A helical minibinder against a DUF1311 domain-containing protein

Our starting design is an 85-residue minibinder that rests its fourth helix, with some support from its third, against a largely helical DUF1311 domain-containing protein from Alcaligenaceae.

The target sequence: MKNFYVLLVLPALLSPKLSHAQMYSGEYQQCNQAISTIDIIECVGKLTKKWDTRLNQAYKDLMERSNDAQKASLKTSQRLWIQYRDANCGFYADADGTISRIQASECLRHMTMQRSCEMEAANRGEGGPEPGCE

The starting binder: GVKEDAEEFYELLKSAIKNPKKKKALEYLRENDPDFSYIFATLSKYAKMMLSGELNDPQMRSFFNIYLFIFRNKIERAEKELEKQ

In silico complex, binder last:
């Protein structure tokens, strides 16, 4: 069900070519002054914190709108999702060298972004997706 | 989409080869940066698979894009360092 909703929303909102290209490069532009690979990895961590803030806000909004059964389901699903994210990205972190740190950091950003967009969509806001979820 | 991301890598590479300063930066990186060969080989492999339709996974696409960003950053930094010489 979630994959079907995401696919239906994503094609409809990515019609303008300029929008989809800038989503990936626009976010990383905040890291343009990073000099070393380690600095870039740390900057990606800051992007992850921004997505985490959005996720926490979307979670709070959904909880406020939900009945008791939905609240229980949302709480459980979010706890399991955190565990899944940490285990999944931990796989990349456990490899050797600087490359493992690049992949682990980007894994966290990507998964946190995806979860934020899913939860914002579930919140049924007006208009299309919020910026970065087109 | 996925194809446009792969084409961005090829355009960057073509542009860098034509620019003498960037070409020298690429050669410097190949000889002196321990991560460069892996990043370049990975980008090249993924770009081919993205163009052919064999690679369509969003997580792998996100890895490609962070590697492409790092690749561009390394070229720019190497170019600046070589200008000091």
């Amino acid at each position: 069900m979630k994959n079907f909703y995401v696919l239906l929303v994503l094609p409809a909102l990515l019609s303008p070519k300029l929008s989809h290209a800038q989503m990936y490069s626009g976010e990383y532009q905040q890291c343009n002054q990073a000099i070393s690979t380690i600095d870039i990895i740390e900057c990606v961590g800051k992007l992850t914190k921004k997505w985490d803030t959005r996720l926490n806000q979307a979670y709070k909004d959904l909880m406020e709108r939900s009945n008791d059964a939905q609240k229980a389901s949302l709480k459980t699903s979010q706890r399991l999702w955190i565990q899944y994210r940490d285990a999944n990205c931990g796989f990349y972190a456990d490899a050797d060298g600087t490359i493992s740190r690049i992949q682990a950091s980007e894994c966290l950003r990507h998964m946190t972004m995806q979860r934020s967009c899913e939860m914002e969509a579930a919140n049924r806001g007006e208009g299309g997706p919020e910026p970065g979820c087109e | 989409g996925v194809k446009e991301d792969a084409e961005e890598f090829y355009e960057l590479l073509k542009s860098a080869i034509k620019n003498p300063k960037k070409k020298k930066a690429l050669e410097y990186l190949r000889e002196n940066d321990p991560d460069f060969s892996y990043i370049f080989a990975t980008l090249s492999k993924y770009a081919k698979m993205m163009l052919s339709g064999e690679l369509n996974d969003p997580q792998m696409r996100s890895f490609f894009n962070i590697y492409l960003f790092i690749f561009r950053n390394k070229i720019e930094r190497a170019e600046k360092e070589l200008e000091k010489q």

On the binder's fourth helix, F63, I66, Y67, F69 and I70 cover a surface that includes target Y28, C31, I40, I99, I102 and Q103. Binder Q59 and S62 meet target H110 at one end, and binder R77 reaches target I35 at the other. From the third helix, Y38 and I39 lean on target I99.

Every structure and outcome here is computed, so each verdict comes from a prediction and none from an experiment. Changes are always to the binder, and each mutant is compared with the parent sequence, the best design up to that point.

We begin with Y67→F. The tyrosine lies against target I99 and hydrogen-bonds to Q103. Predicted affinity increases, and this becomes the parent sequence. Phenylalanine gives up the hydrogen bond but touches target I99, I102 and Q103, while binder D35 picks up target T98. A nonpolar group probably suits these isoleucines better than a hydroxyl does.

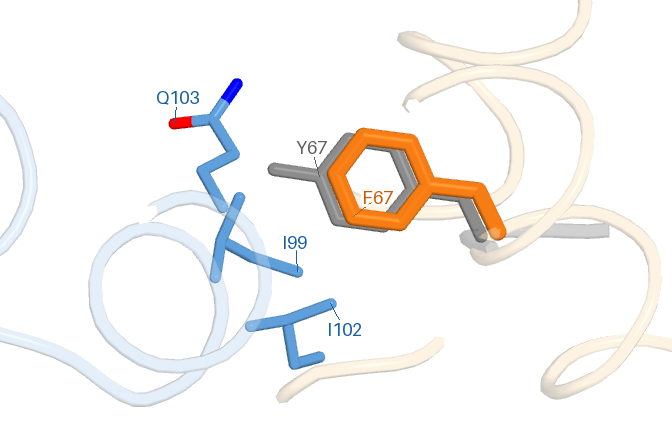
Y67→F beside target I99, I102 and Q103, with the old side chain gray, the new one orange and the target's residues blue. The close-ups each come from a single predicted structure, whose polar contacts are dashed; the description keeps to bonds found in a majority of the models.

Now take F67→G with R77→L, replacing the ring beside target I99 and I102 and the arginine on target I35. The mutant falls far behind in the prediction, with no reliable binding arrangement. Glycine removes a side chain and tends to loosen helices, though the loss could come from either change.

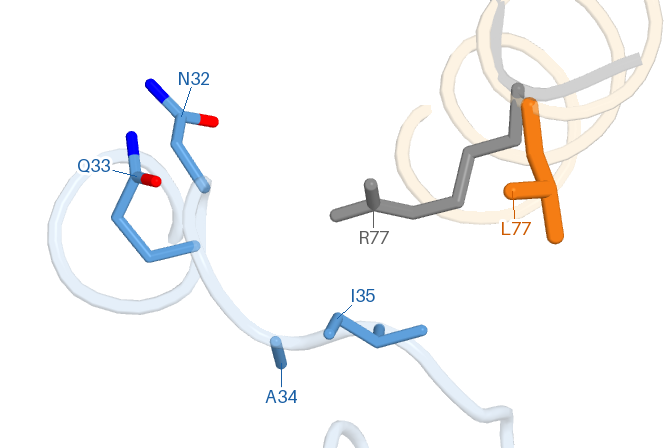
R77→L, overlaid on the parent's pose, near target N32, Q33, A34 and I35.

Another mutant pairs I66→L with F67→L. The isoleucine touches target Y28, I102 and E106, and the phenylalanine I99, I102 and Q103. This pair comes out ahead in the prediction, and both leucines are carried forward. L66 keeps the old contacts and adds target V44, while L67 touches only I102. Binder S62 gains hydrogen bonds to target Y28 and E106, and binder F63 moves toward I102. The helix may seat better, but we cannot divide the credit.

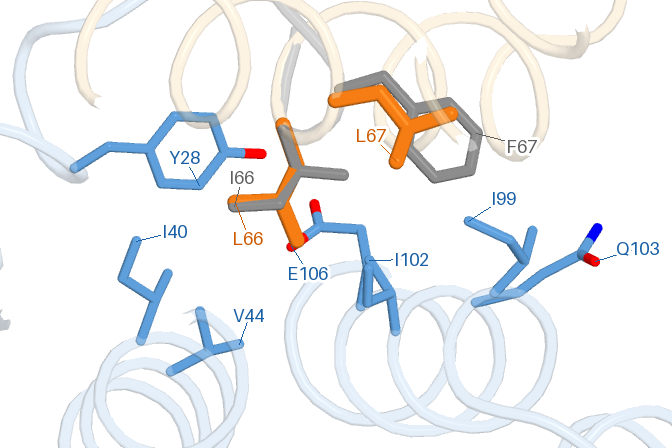
I66→L and F67→L among target Y28, V44, I99, I102, Q103 and E106.

Next come L66→I, at the leucine reaching target V44, and F69→Y, at the ring against target Y28, C31 and N32. Predicted affinity decreases sharply. The binder shifts, I66 loses target Y28, V44 and I102, and Y69 hydrogen-bonds to the backbone of target N32 and A34. Those bonds apparently cannot make up for the disturbed packing.

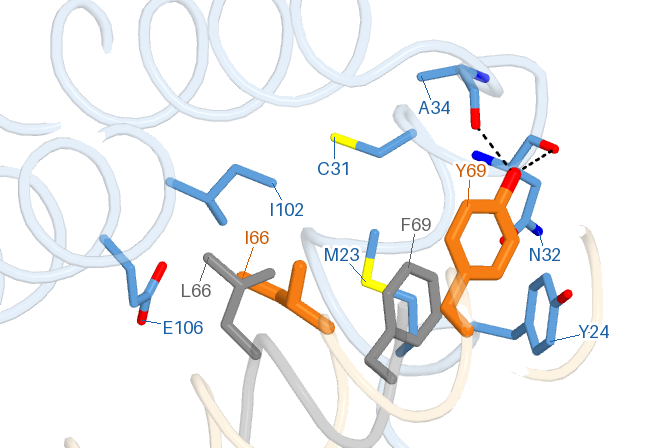
F69→Y and L66→I with target M23, Y24, N32, A34, I102 and E106.

Consider Q59→M together with F69→Q. The original glutamine touches target H110, and the ring sits on Y28, C31 and N32. The prediction puts this mutant far behind. In a shifted pose, M59 adds target Y92 and C107, while Q69 hydrogen-bonds to N32 but loses C31. This pair alone cannot tell us which change is costly.

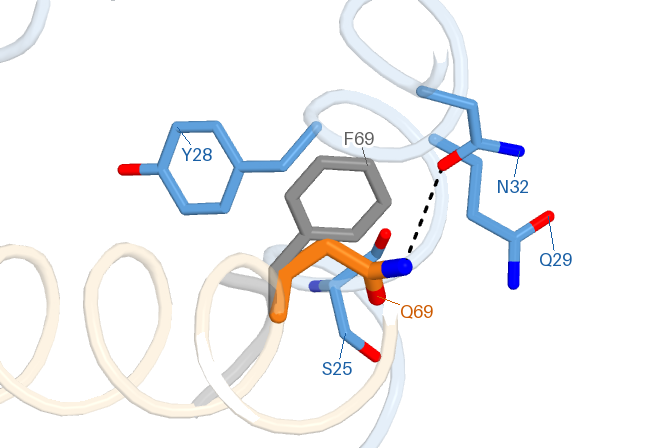
F69→Q near target Y28, Q29 and N32, with the parent overlaid on the mutant's pose.

With N65→F, we replace an asparagine resting on target Y24. Predicted affinity decreases. The ring touches target A21 and Y28 as well as Y24, so the contacts do not explain the loss.

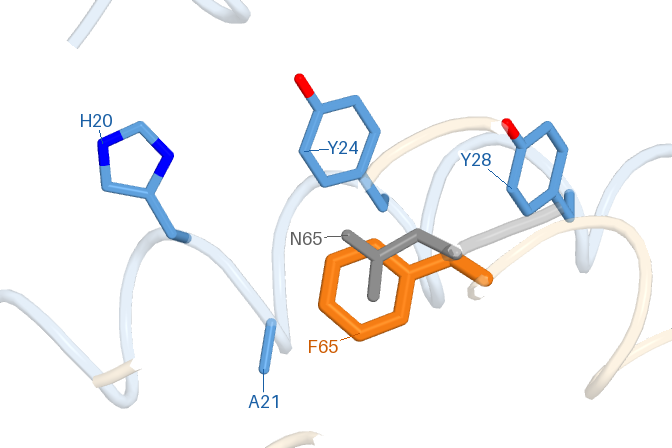
N65→F beside target A21, Y24 and Y28.

Here is F69→Q alone, again at the ring on target Y28, C31 and N32. Predicted affinity drops steeply, so this change suffices to account for the earlier pair's decline. Glutamine keeps target Y28 and hydrogen-bonds to N32, but C31 is lost, and binder L67 leaves target I102. A flexible amide seems a poor substitute for a broad nonpolar face.

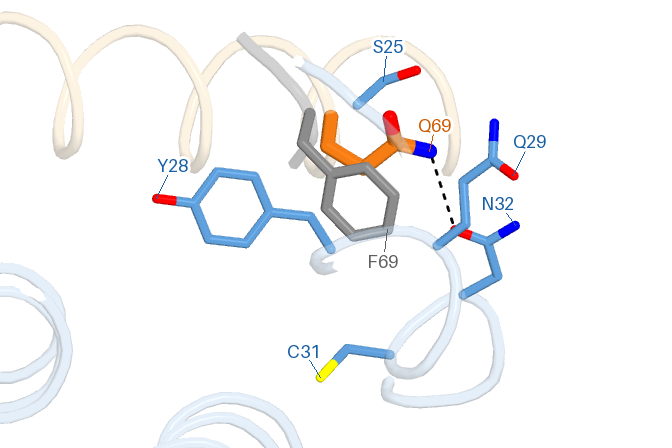
F69→Q with target Y28, Q29, C31 and N32.

And here is Q59→M alone, at the glutamine touching target H110. The prediction is essentially unchanged, and the parent sequence stays. The pose shifts and methionine adds target Y92 and C107, but the extra contact brings no evident benefit.

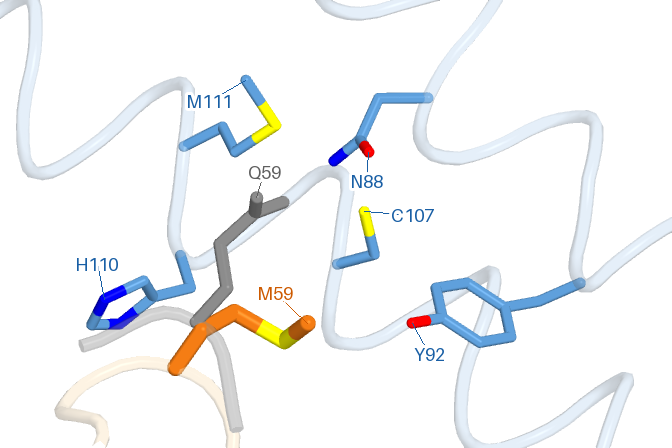
Q59→M near target Y92, C107 and H110.

S62→T alters a serine that touches target H110, hydrogen-bonds to E106 and makes a backbone hydrogen bond with Y28. It comes out behind in the prediction. Threonine retains all of this and adds target Y24, leaving no obvious cause. Its branched side chain may fit the helix less comfortably.

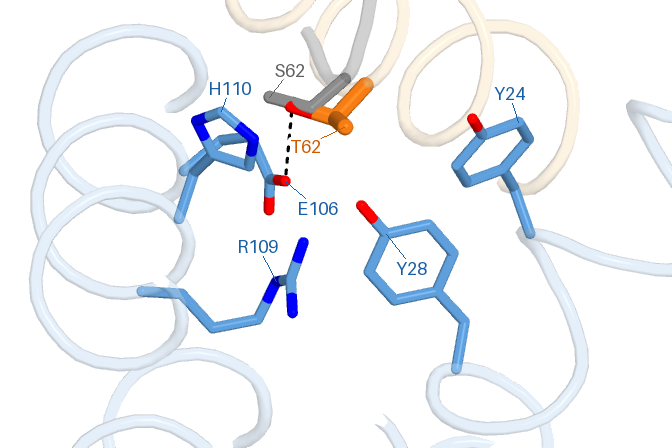
S62→T among target Y24, Y28, E106 and H110.

On the third helix, I39→V changes a residue lying against target I99. Predicted affinity goes down. Valine, one carbon shorter, only grazes I99, which suggests that this position needs isoleucine's reach.

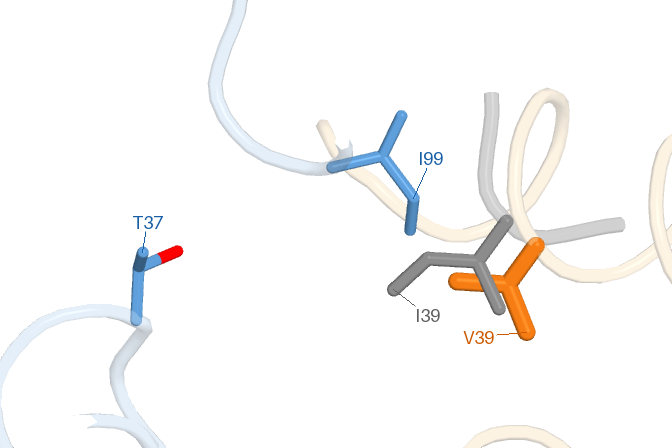
I39→V with target T37 and I99.

Now combine M60→R and L67→Y. The methionine just brushes target Q103, and the leucine rests on I102. The result is a large decrease in predicted affinity. R60 finds no lasting partner. Y67 hydrogen-bonds to target Q103 but leaves I102, and the third helix loses contacts with target T98 and I99. This fits the earlier preference for a nonpolar residue at 67, although arginine may contribute.

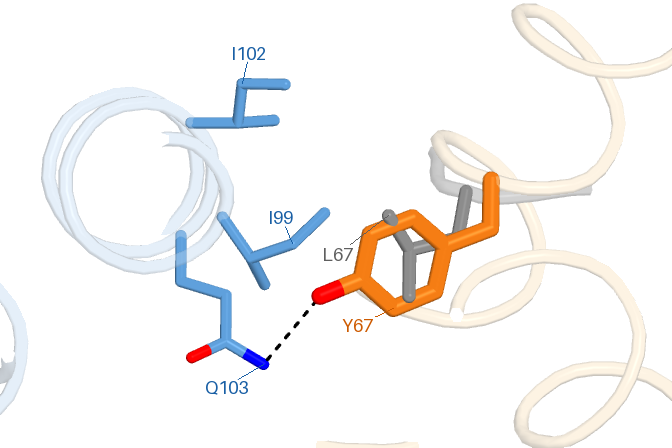
L67→Y beside target I99, I102 and Q103.

F69→H exchanges the ring on target Y28, C31 and N32 for a smaller, polar one. The mutant trails its parent in the prediction. Histidine hydrogen-bonds to target N32 and the backbone of Y28, yet loses C31. Once again, polar bonds appear not to replace phenylalanine's packing.

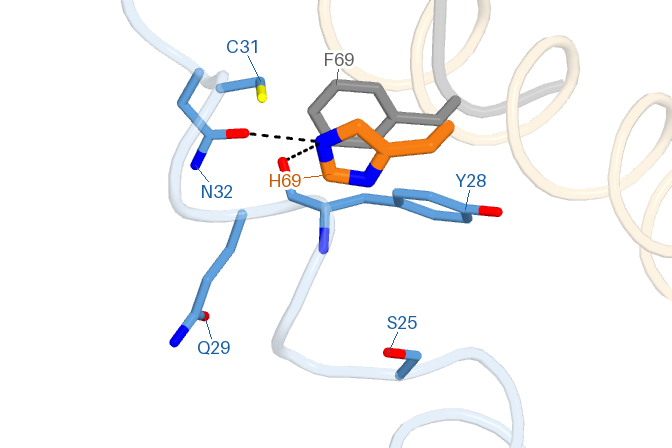
F69→H with target Y28, Q29, C31 and N32.

P58→M and F69→R change a proline at the fringe of target H110 and that same ring on Y28, C31 and N32. Predicted affinity falls a long way, and the model cannot place the binder with confidence. A charge at 69 is a plausible cause, given the other polar replacements, but the proline change is not tested separately.

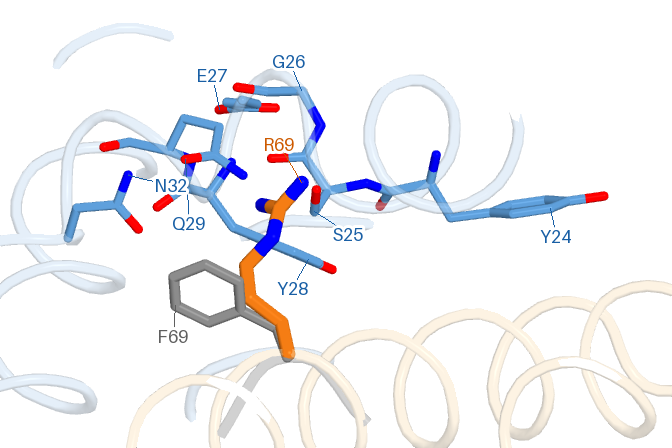
F69→R, overlaid on the parent's pose, near target Y24, Y28, Q29 and N32.

Take S62→N with L67→E, replacing the serine bonded to target Y28 and E106 and the leucine on I102. This mutant lands far behind in the prediction, also without a dependable pose. Asparagine may crowd the serine's site, and glutamate would put a charge beside a nonpolar side chain. Either could be responsible.

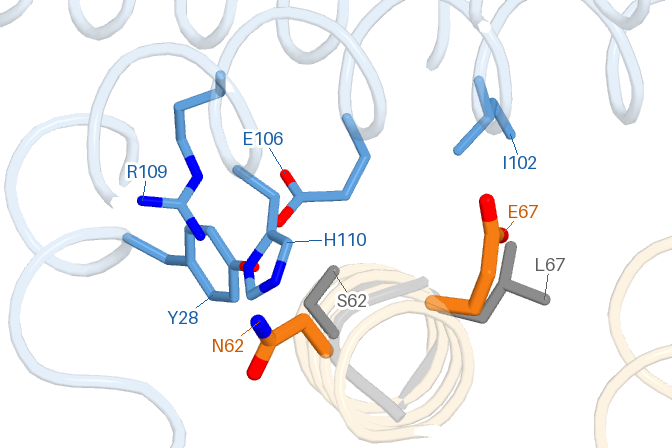
S62→N and L67→E, overlaid on the parent's pose, with target Y28, I102, E106 and H110.

Then we have E8→T and F63→M. The glutamate, on the first helix, touches target H20 and hydrogen-bonds to the backbone of A21, while the phenylalanine covers I102 and Q103. Predicted affinity decreases. The binder shifts, T8 touches only target A21, and M63 trades I102 for E106. Losing either the ring or the hydrogen bond could matter.

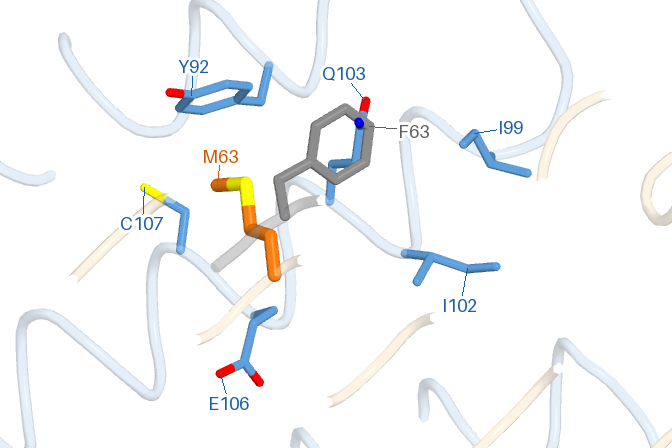
F63→M near target I102, Q103 and E106.

D5→E and E8→F both lie on the first helix, where aspartate meets target Y24 and glutamate meets H20 and A21. The prediction comes out about level, so neither is kept. E5 has no stable contact, and F8 only skims target S19 and M23. The original contacts here therefore seem dispensable.

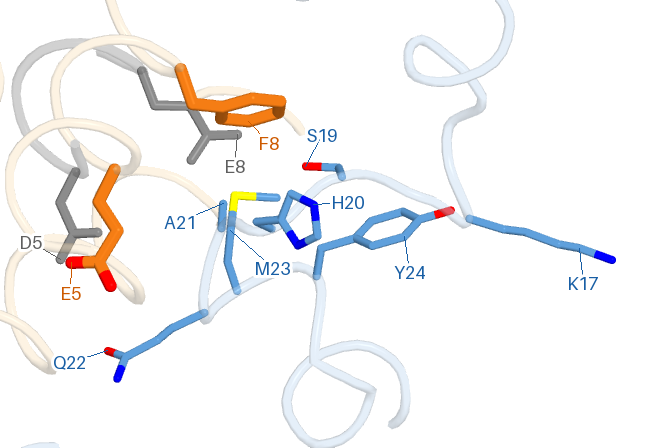
D5→E and E8→F near target S19, H20, A21, M23 and Y24.

Consider Y38→E with R77→H. The tyrosine leans on target I99. In the parent sequence, the arginine touches target I35 and hydrogen-bonds to the backbone of N32, Q33 and A34. Predicted affinity increases, and both changes enter the parent sequence. E38 still touches I99, and H77 keeps I35 without the backbone bonds. As the pose shifts, binder D35 gains a hydrogen bond to target T37, and binder F63 reaches I99. Those contacts also appear in mutants that fell behind, so the cause remains unclear.

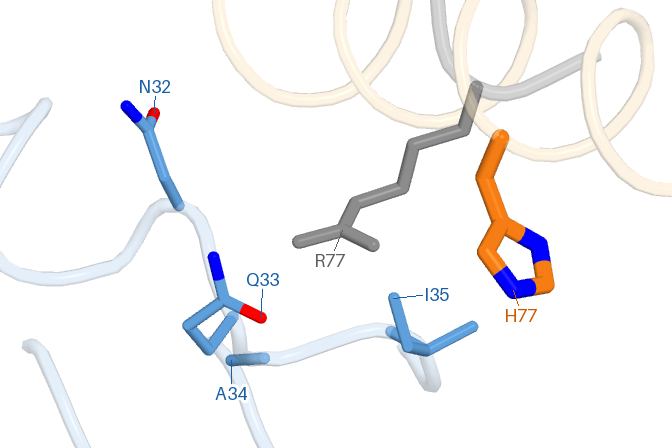
R77→H beside target N32, Q33, A34 and I35.

On this parent we try Q59→M and N65→Q, at residues touching target H110 and Y24 respectively. Predicted affinity holds roughly steady, and the parent sequence stands. The pose shifts, M59 adds target C107 and M111, and Q65 leaves Y24 to graze Y28. Again, wider contact at 59 comes with no clear gain.

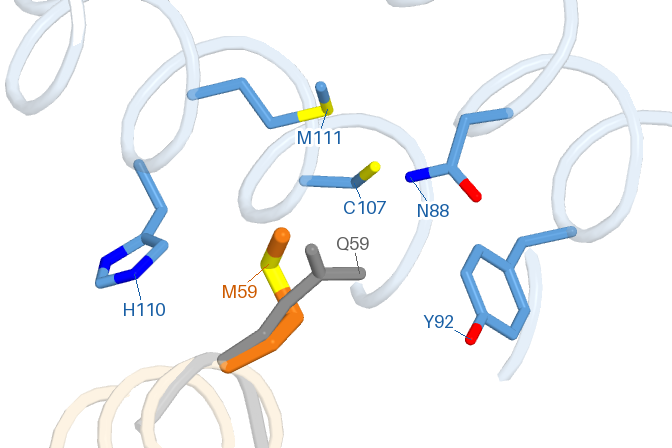
Q59→M with target C107, H110 and M111.

The best design overall carries Y38→E, I66→L, Y67→L and R77→H. It comes out far ahead of the start in the prediction, with a confidently modelled interface.

Its sequence: GVKEDAEEFYELLKSAIKNPKKKKALEYLRENDPDFSEIFATLSKYAKMMLSGELNDPQMRSFFNLLLFIFRNKIEHAEKELEKQ

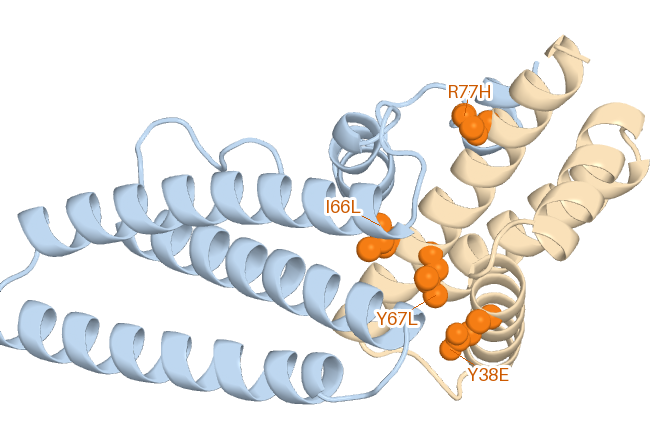
The whole final complex, with the target pale blue, the binder pale orange and side chains that differ from the start as orange spheres.

So what does this target want? The predictions favor a nonpolar face on the binder's fourth helix: F63 over target I99, I102 and Q103, L66 reaching Y28, V44 and I102, and F69 against Y28 and C31. Binder I70, never varied, completes that face at target I40 and I102. They also favor a nonpolar residue at 67, a small serine at 62 to hydrogen-bond with target E106, and isoleucine at 39 to reach target I99. Binder E38 and H77 are favored as a pair, while position 59 accepts glutamine or methionine.

The predictions argue against polar replacements at binder position 69, phenylalanine at 65, threonine at 62 and valine at 39, and, less certainly, glycine or a charge at 67. Above all, they favor preserving the fit of that nonpolar face, since an added contact or hydrogen bond is often no improvement.